The target is a DUF5666 domain-containing protein from Roseovarius, and the sequence used here may be just one domain of it. The binder is an 83-residue helical minibinder.

Target sequence: MFRGTILYFSDDGGVAHIWCAKAGNPLFRARASDFPDLWPDLRVGMVVTVVGSTGTDEAQTVVTLEIAPQDEG

Starting binder: SLLEKLLEELKEMAKAVLELEKKGYKDVAKKLRKYVSKVFKEVIKYQSRPDDPEFVERLIRKVRRYRRKFRRELRKVLKELNQ

Predicted structure:
């Protein structure tokens, strides 16, 4: 499992692109259809915890997604 | 690596957008978020052609321009807040 930052939502809003630095600079993709209850709370810049799929052409697809506590400053 | 540097810059820009949104400056955050989107799209282009040095050089110039515009807009907002 990795901590990542949401960088971008696709133009239709159905995919969130997440960067997890410790995972060797992969971009993870989370789909709205997989996380319908959480999706409205997601924002660019949020820190999240992710588990990705393994070993496929769709590598870095998110299978588990949780909002992580944000630093208050 | 160049990819890591680009992603780090994106992360810092995205965090700044979130902080403005949290503070209630949603219209400004929306405006700044478009520069985050533009840089992200250049990062995706880089991943598809990382071995072309002329393409990469042009891409880096675009990213630097978007980052400069982002910082300029952010400074304007911060200056208005200090009035």
């Amino acid at each position: 499992m990795f901590r990542g930052t949401i960088l971008y939502f696709s133009d239709d809003g159905g995919v969130a692109h997440i960067w997890c630095a410790k995972a060797g600079n992969p971009l993870f993709r989370a789909r709205a259809s997989d996380f319908p209850d959480l999706w409205p709370d997601l924002r660019v810049g949020m820190v999240v915890t992710v588990v990705g799929s393994t070993g496929t052409d769709e590598a870095q697809t998110v299978v588990t997604l949780e909002i992580a506590p944000q630093d208050e400053g | 690596s160049l990819l890591e540097k680009l992603l780090e810059e994106l992360k810092e820009m995205a965090k700044a957008v979130l902080e403005l949104e949290k503070k209630g400056y949603k219209d400004v955050a929306k405006k700044l978020r478009k520069y985050v989107s533009k840089v992200f799209k250049e990062v995706i282009k880089y991943q598809s052609r990382p071995d072309d040095p002329e393409f990469v050089e042009r891409l880096i110039r675009k990213v630097r321009r978007y980052r400069r515009k982002f910082r300029r807009e952010l400074r304007k907002v911060l200056k208005e807040l200090n009035q």

The site lies largely on the target's strands and neighboring loops. At the start, binder helix 1 runs across target Trp19, Thr5, Leu7 and the stretch from Arg43 to Met46, while helix 2 meets target Tyr8, Asp11, His17, Leu27 and Val44. Each step mutates the parent, the best binder so far. All structures and binding changes are computational predictions, not measurements.

## Step 1: positions 4, 10, 18 and 55

Where Glu4Gln, Leu10Ala, Leu18Arg and Phe55Leu are made, predicted affinity falls sharply. No reliable complex emerges, so only the parent's contacts offer clues. Binder Leu10 rests on target Leu7, which alanine may not reach. Binder Leu18 covers target Arg43, Gly45 and Met46, where arginine would bring like charges together. Either could matter, and the parent stays.

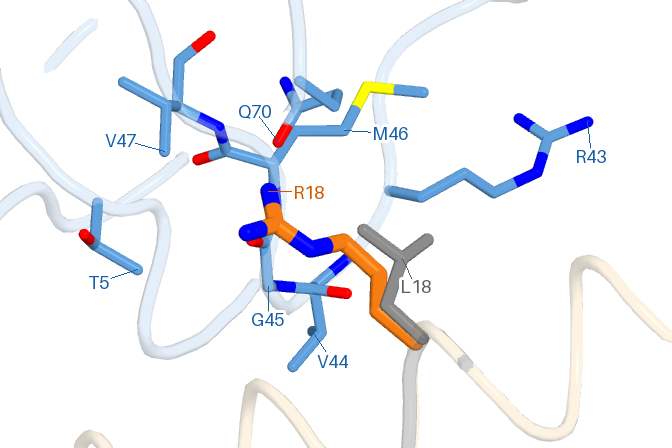
Leu18Arg overlaid on the parent's pose near target Arg43, Gly45 and Met46, with the old side chain gray, the new one orange and target residues blue. Each close-up shows one of several predicted models, with close polar atoms joined by dashes; only those that persist from model to model count as bonds in the text.

## Step 2: positions 8 and 11

When Glu8Asp and Lys11Glu are introduced, predicted binding improves. Both helix 1 positions keep their contact with target Trp19. Binder Glu11 touches target Thr5 as the lysine did, but adds a hydrogen bond to it, and binder Lys15 now reaches Thr5 too. A carboxylate is a good acceptor for a threonine hydroxyl, which may explain the gain, though neither mutation is tested alone. Both are carried forward.

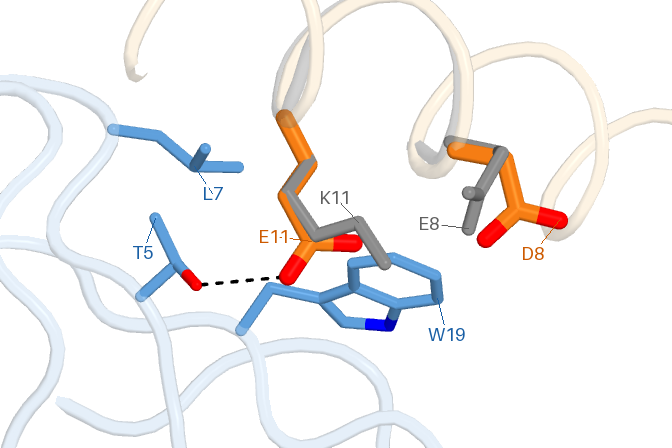
Lys11Glu and Glu8Asp with target Thr5, Leu7 and Trp19.

## Step 3: positions 15 and 33

Applied to the parent, Lys15Leu and Arg33Phe strongly disfavor binding in the model. The variant cannot be placed with confidence. In the parent, binder Lys15 lies against target Thr5 and binder Arg33 against target Val44. Both are flexible and charged, so they can touch the target while keeping their tips in water, which the hydrophobic replacements may do poorly. Neither is kept.

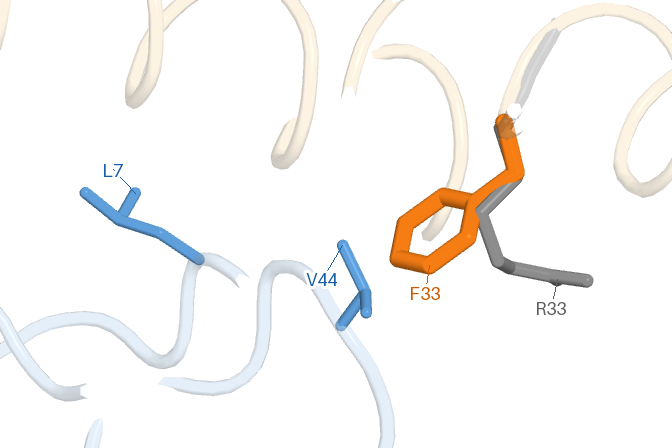
Arg33Phe overlaid on the parent's pose beside target Leu7 and Val44.

## Step 4: positions 40 and 56

After Phe40Val and Val56Ala, computed binding remains comparable. Binder Phe40, on helix 2, spans target Leu7, Tyr8, His17 and Leu27, whereas valine reaches only Leu7 and Tyr8. Binder Leu10 also loses target Leu7. New contacts may compensate: binder Glu4 settles against target Trp19, binder Asp8 hydrogen-bonds to it, and binder Ile44 meets target Tyr8. Position 56, on helix 3, stays outside the interface. The parent is retained.

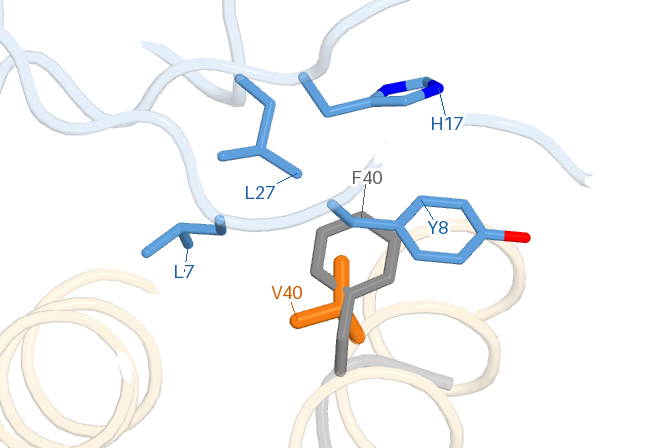
Phe40Val with target Leu7, Tyr8, His17 and Leu27.

## Step 5: positions 8, 14, 33 and 41

With Asp8Ala, Ala14Ser, Arg33Tyr and Lys41Ala, expected affinity drops steeply. The binding mode becomes uncertain. The alanines trim side chains that touch target Trp19 and Tyr8, and remove binder Lys41's salt bridge to target Asp11. Serine puts a hydroxyl near the largely nonpolar surface of target Ile6, Leu7, Val44 and Gly45, and tyrosine puts a ring by Val44. These effects cannot be separated, and the set is discarded.

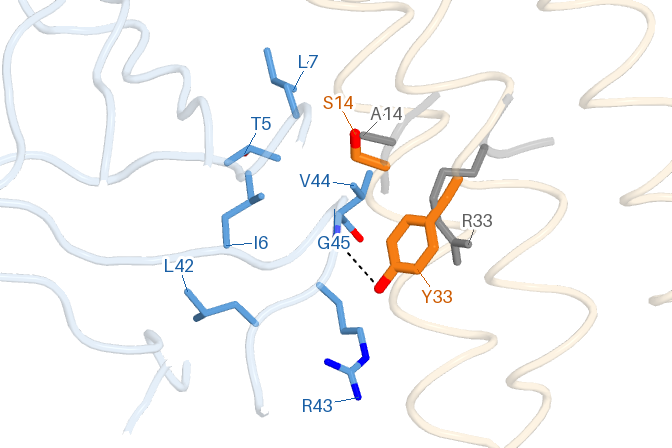
Ala14Ser and Arg33Tyr with target Thr5 to Leu7 and Leu42 to Gly45.

## Step 6: positions 4 and 18

Once Glu4Phe and Leu18Trp enter the parent, modelled binding improves. Binder Glu4 only grazes target Trp19, while phenylalanine makes full contact with it. Binder Trp18 covers target Arg43, Gly45 and Met46 as leucine did, and binder Glu21 now also rests against Arg43. Aromatic rings plausibly suit both places, one pairing with a tryptophan and the other lying over the backbone that a glycine leaves exposed. The pair shares the credit and forms the new parent.

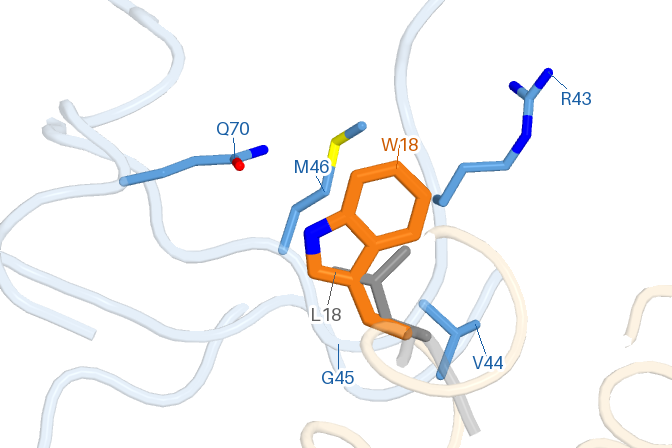
Leu18Trp with target Arg43 to Met46 and Gln70.

## Step 7: positions 10 and 11

Together, Leu10Arg and Glu11Tyr are predicted to disfavor binding heavily. The model finds no dependable arrangement. Arginine places a charge where binder Leu10 makes a hydrophobic contact with target Leu7. Tyrosine replaces the carboxylate bonded to target Thr5 with a bulky ring beside target Trp19. Either change might disrupt the fit of helix 1, and the parent stands.

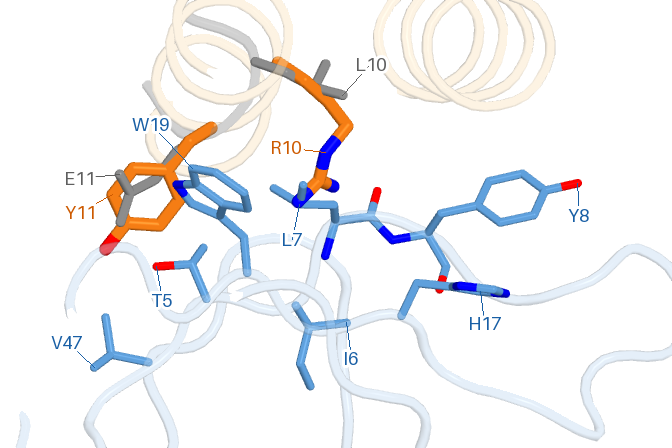
Glu11Tyr and Leu10Arg overlaid on the parent's pose near target Thr5, Leu7 and Trp19.

## Step 8: positions 8 and 14

Following Asp8Leu and Ala14Val, computed binding deteriorates. Binder Leu8 still touches target Trp19. Binder Val14 presses on target Leu7, Val44 and Gly45, which alanine only brushes, while binder Lys41 loses its contact with target Tyr8. The branched valine may hold the binder slightly off the surface, although the leucine could also contribute. Both are dropped.

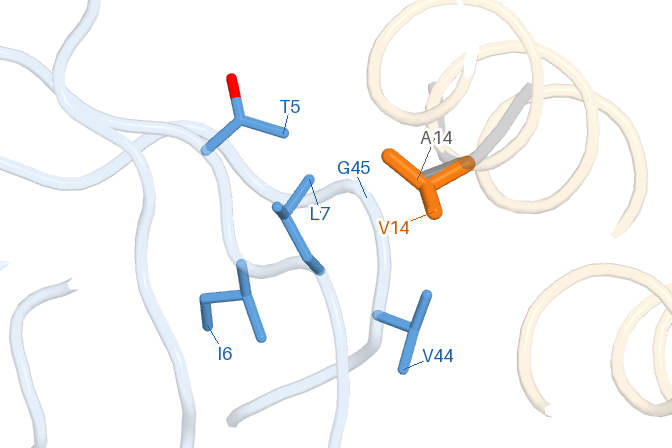
Ala14Val with target Thr5, Ile6, Leu7, Val44 and Gly45.

## Step 9: positions 4, 14, 18 and 41

Where Phe4Glu, Ala14Tyr, Trp18Asn and Lys41Tyr are combined, predicted affinity plunges. No trustworthy pose remains. The binder gives up its aromatic rings over target Trp19 and Gly45, along with the charge that pairs with target Asp11. Tyrosine at 14 is probably also too large for the space beside target Leu7 and Val44. With so many possible causes, none can be singled out, and the parent is kept.

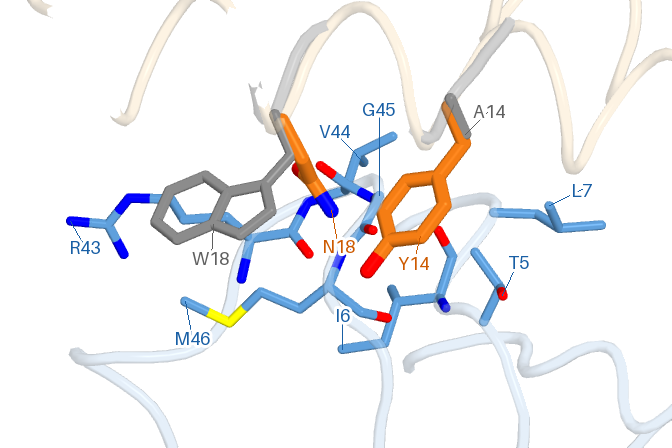
Ala14Tyr and Trp18Asn overlaid on the parent's pose near target Thr5 to Leu7 and Arg43 to Met46.

## Step 10: positions 4 and 40

When Phe4Thr and Phe40Gln are introduced, expected binding declines severely. The interface is no longer confidently modelled. In the parent, binder Phe4 lies on target Trp19 and binder Phe40 on target Leu7, Tyr8, His17 and Leu27. Smaller polar side chains likely cover these ring-rich, hydrophobic patches poorly. Both phenylalanines stay.

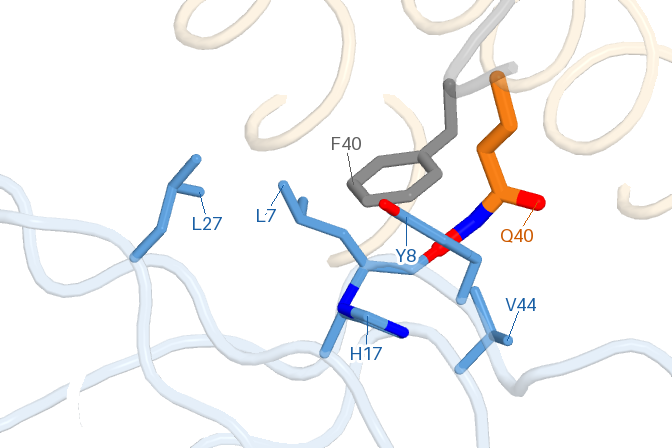
Phe40Gln with target Leu7, Tyr8, His17, Leu27 and Val44.

## Step 11: positions 14 and 40

Applied together, Ala14Leu and Phe40Tyr strongly disfavor predicted binding. The variant has no credible placement. Leucine adds bulk where binder Ala14 already skims target Leu7 and Gly45. Tyrosine keeps the ring at 40 but adds a hydroxyl that may lack room or a partner near target His17 and Leu27. Crowding is plausible at either position, and neither mutation is adopted.

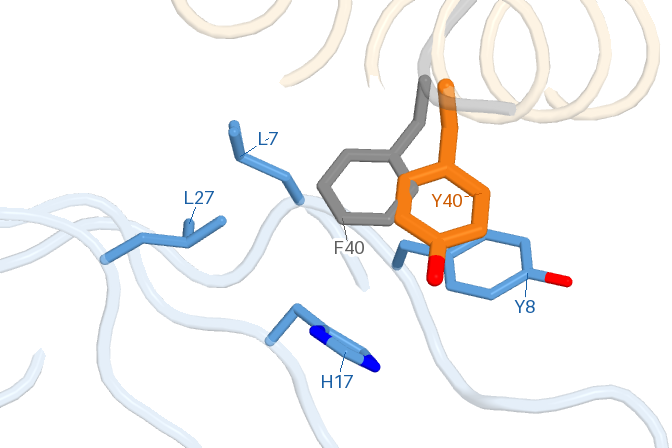
Phe40Tyr overlaid on the parent's pose with target Leu7, Tyr8, His17 and Leu27.

## Step 12: positions 19 and 33

After Glu19Ser and Arg33Lys, modelled binding is about the same. Neither glutamate nor serine at binder position 19 makes lasting contact with the target. Binder Lys33 leans on target Val44 as arginine does, suggesting that either long, basic side chain can serve. The parent is unchanged.

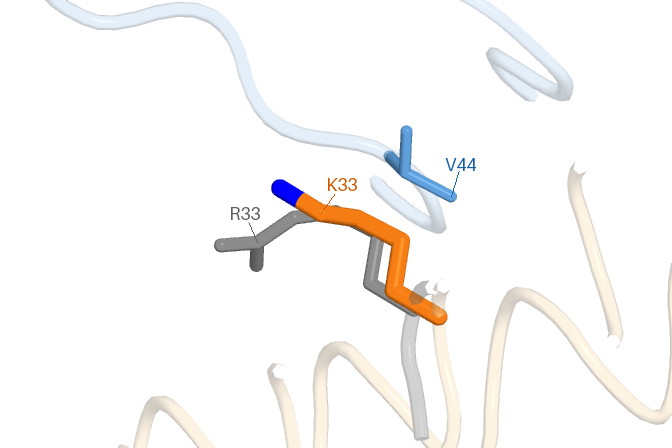
Arg33Lys beside target Val44.

## Step 13: positions 14 and 22

With Ala14Arg and Lys22Glu, computed affinity falls a long way. The complex cannot be reliably predicted. Arginine brings bulk and charge to the close approach at target Leu7, Val44 and Gly45. Binder Lys22 only grazes target Gln70, but a glutamate there might be repelled by nearby target Asp71 and Glu72. Both mutations are set aside.

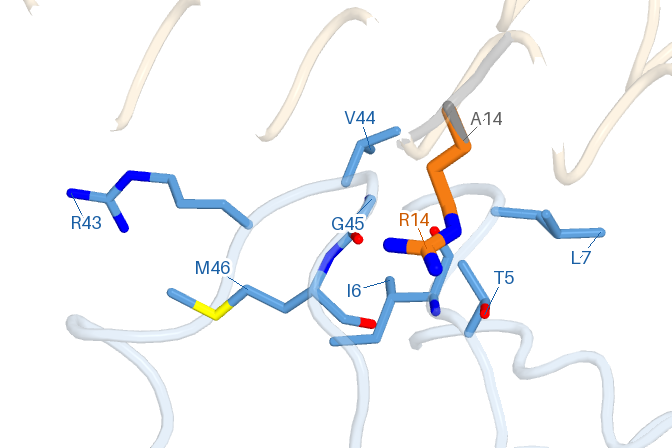
Ala14Arg overlaid on the parent's pose near target Thr5 to Leu7 and Arg43 to Met46.

## Step 14: positions 15 and 18

When Lys15Gln and Trp18Gln are made, predicted binding declines. Binder Gln15 hydrogen-bonds to target Thr5, which lysine simply lies against. Binder Gln18 keeps target Gly45 and Met46 but loses Arg43. The new bond apparently does not make up for losing the broad indole ring, the positive charge at 15, or both. The parent remains.

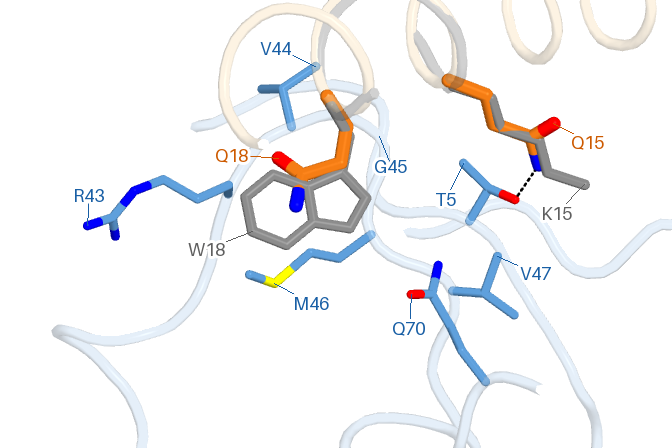
Trp18Gln and Lys15Gln with target Thr5, Arg43 to Val47 and Gln70.

## Step 15: positions 11 and 40

In the model, Glu11Gln and Phe40Leu markedly disfavor binding. Binder Gln11 preserves the hydrogen bond to target Thr5 and the contact with target Trp19. Binder Leu40 keeps only target Tyr8, losing Leu7, His17 and Leu27. Binder Lys41 also loses Tyr8, while binder Leu3 gains target Asn25. The losses point toward position 40, yet the smaller valine is tolerated in step 4, so size alone cannot explain them, and the charge removed at 11 may matter. Neither is carried forward.

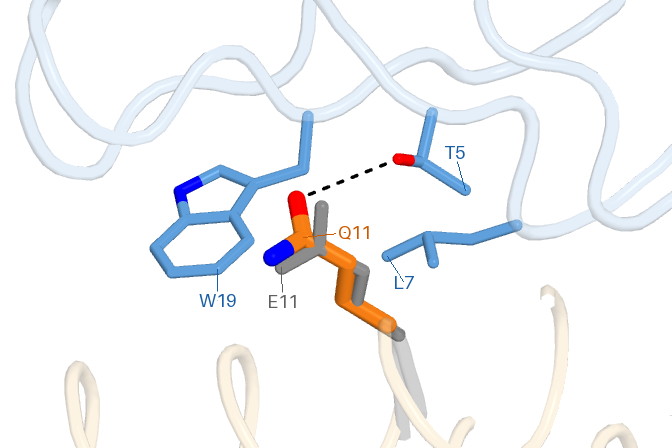
Glu11Gln with target Thr5, Leu7 and Trp19.

## Step 16: positions 8 and 22

Following Asp8Arg and Lys22Gln, expected binding remains comparable. Binder Arg8 rests against target Trp19 just as aspartate does, so this contact seems indifferent to the sign of the charge. Binder Gln22 gives up the lysine's faint touch on target Gln70 at no evident cost. The parent is retained.

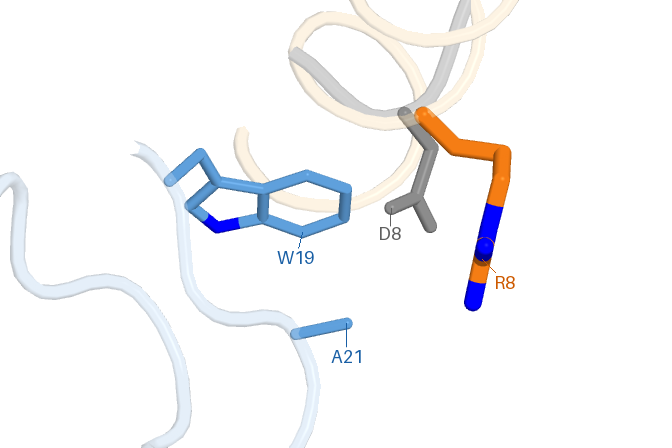
Asp8Arg with target Trp19 and Ala21.

## Step 17: positions 8, 19, 22 and 37

Where Asp8Glu, Glu19Arg, Lys22Arg and Ser37Arg are made, predicted affinity climbs. Binder Ser37 merely touches target Tyr8. Arginine keeps that contact, hydrogen-bonds to Tyr8 and the backbone of target Phe9, and forms a salt bridge with target Asp11, which binder Lys41 releases.

On helix 1, binder Arg19 reaches target Gly73, Arg22 hydrogen-bonds to the backbone of target Asp71, and Lys15 gains a salt bridge to Asp71. Binder Glu8 stays on target Trp19, while binder Leu3 and Phe4 pick up target Asn25 and Ala21, respectively. Long, positive side chains plausibly suit both acidic regions, although no single mutation can be credited. All four are kept.

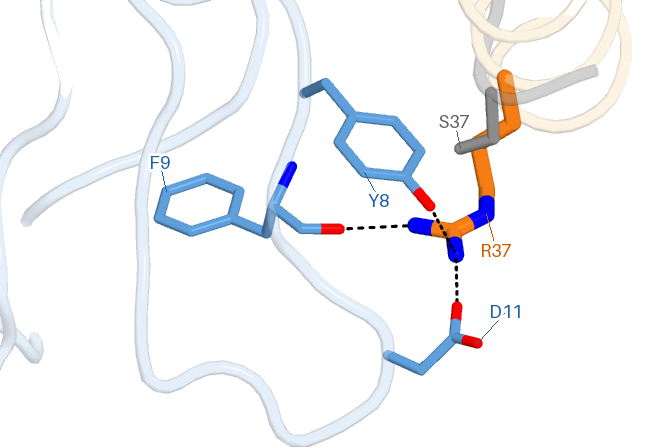
Ser37Arg with target Tyr8, Phe9 and Asp11.

## The resulting design

The step 17 variant is the best overall, with a confidently modelled interface and far better predicted binding than the start. It carries Glu4Phe, Lys11Glu, Leu18Trp, Glu19Arg, Lys22Arg and Ser37Arg, with position 8 back at its original glutamate.

Final binder: SLLFKLLEELEEMAKAVWRLERKGYKDVAKKLRKYVRKVFKEVIKYQSRPDDPEFVERLIRKVRRYRRKFRRELRKVLKELNQ

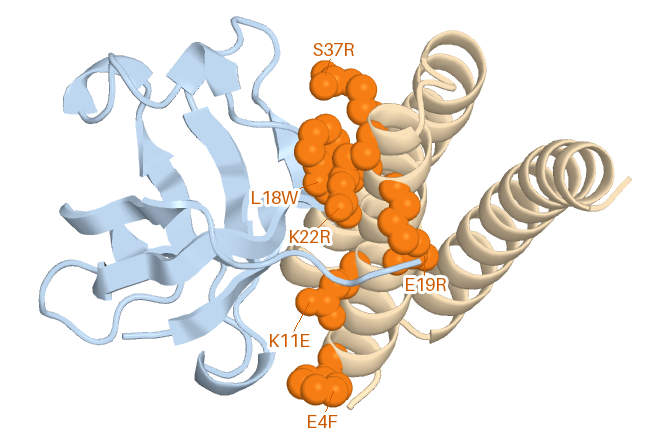
The whole final complex, with the target pale blue, the binder pale orange and side chains that differ from the start as orange spheres.

## What this target wants

Because every step combines mutations, these preferences are inferences. The predictions favor a hydrophobic center, with binder Leu7 and Phe4 on target Trp19, binder Leu10 on target Leu7, and binder Trp18 over target Arg43, Gly45 and Met46. Binder Phe40 covers target Leu7, Tyr8, His17 and Leu27. Valine is tolerated there, but variants with leucine, glutamine or tyrosine fare much worse. Alanine is favored at binder position 14, where every larger replacement belongs to a variant predicted to bind less well.

Around this center, the predictions favor binder Glu11 bonded to target Thr5, binder Glu21 paired with target Arg43, and binder Arg37 reaching target Tyr8, Phe9 and Asp11. Basic side chains at binder positions 15, 19 and 22 suit the target's acidic tail around Asp71. Binder position 33 accepts arginine or lysine, and position 8 accepts either charge.

The predictions argue against bulk at binder position 14, polar side chains at 18, aromatic rings at 33 and replacing Leu10.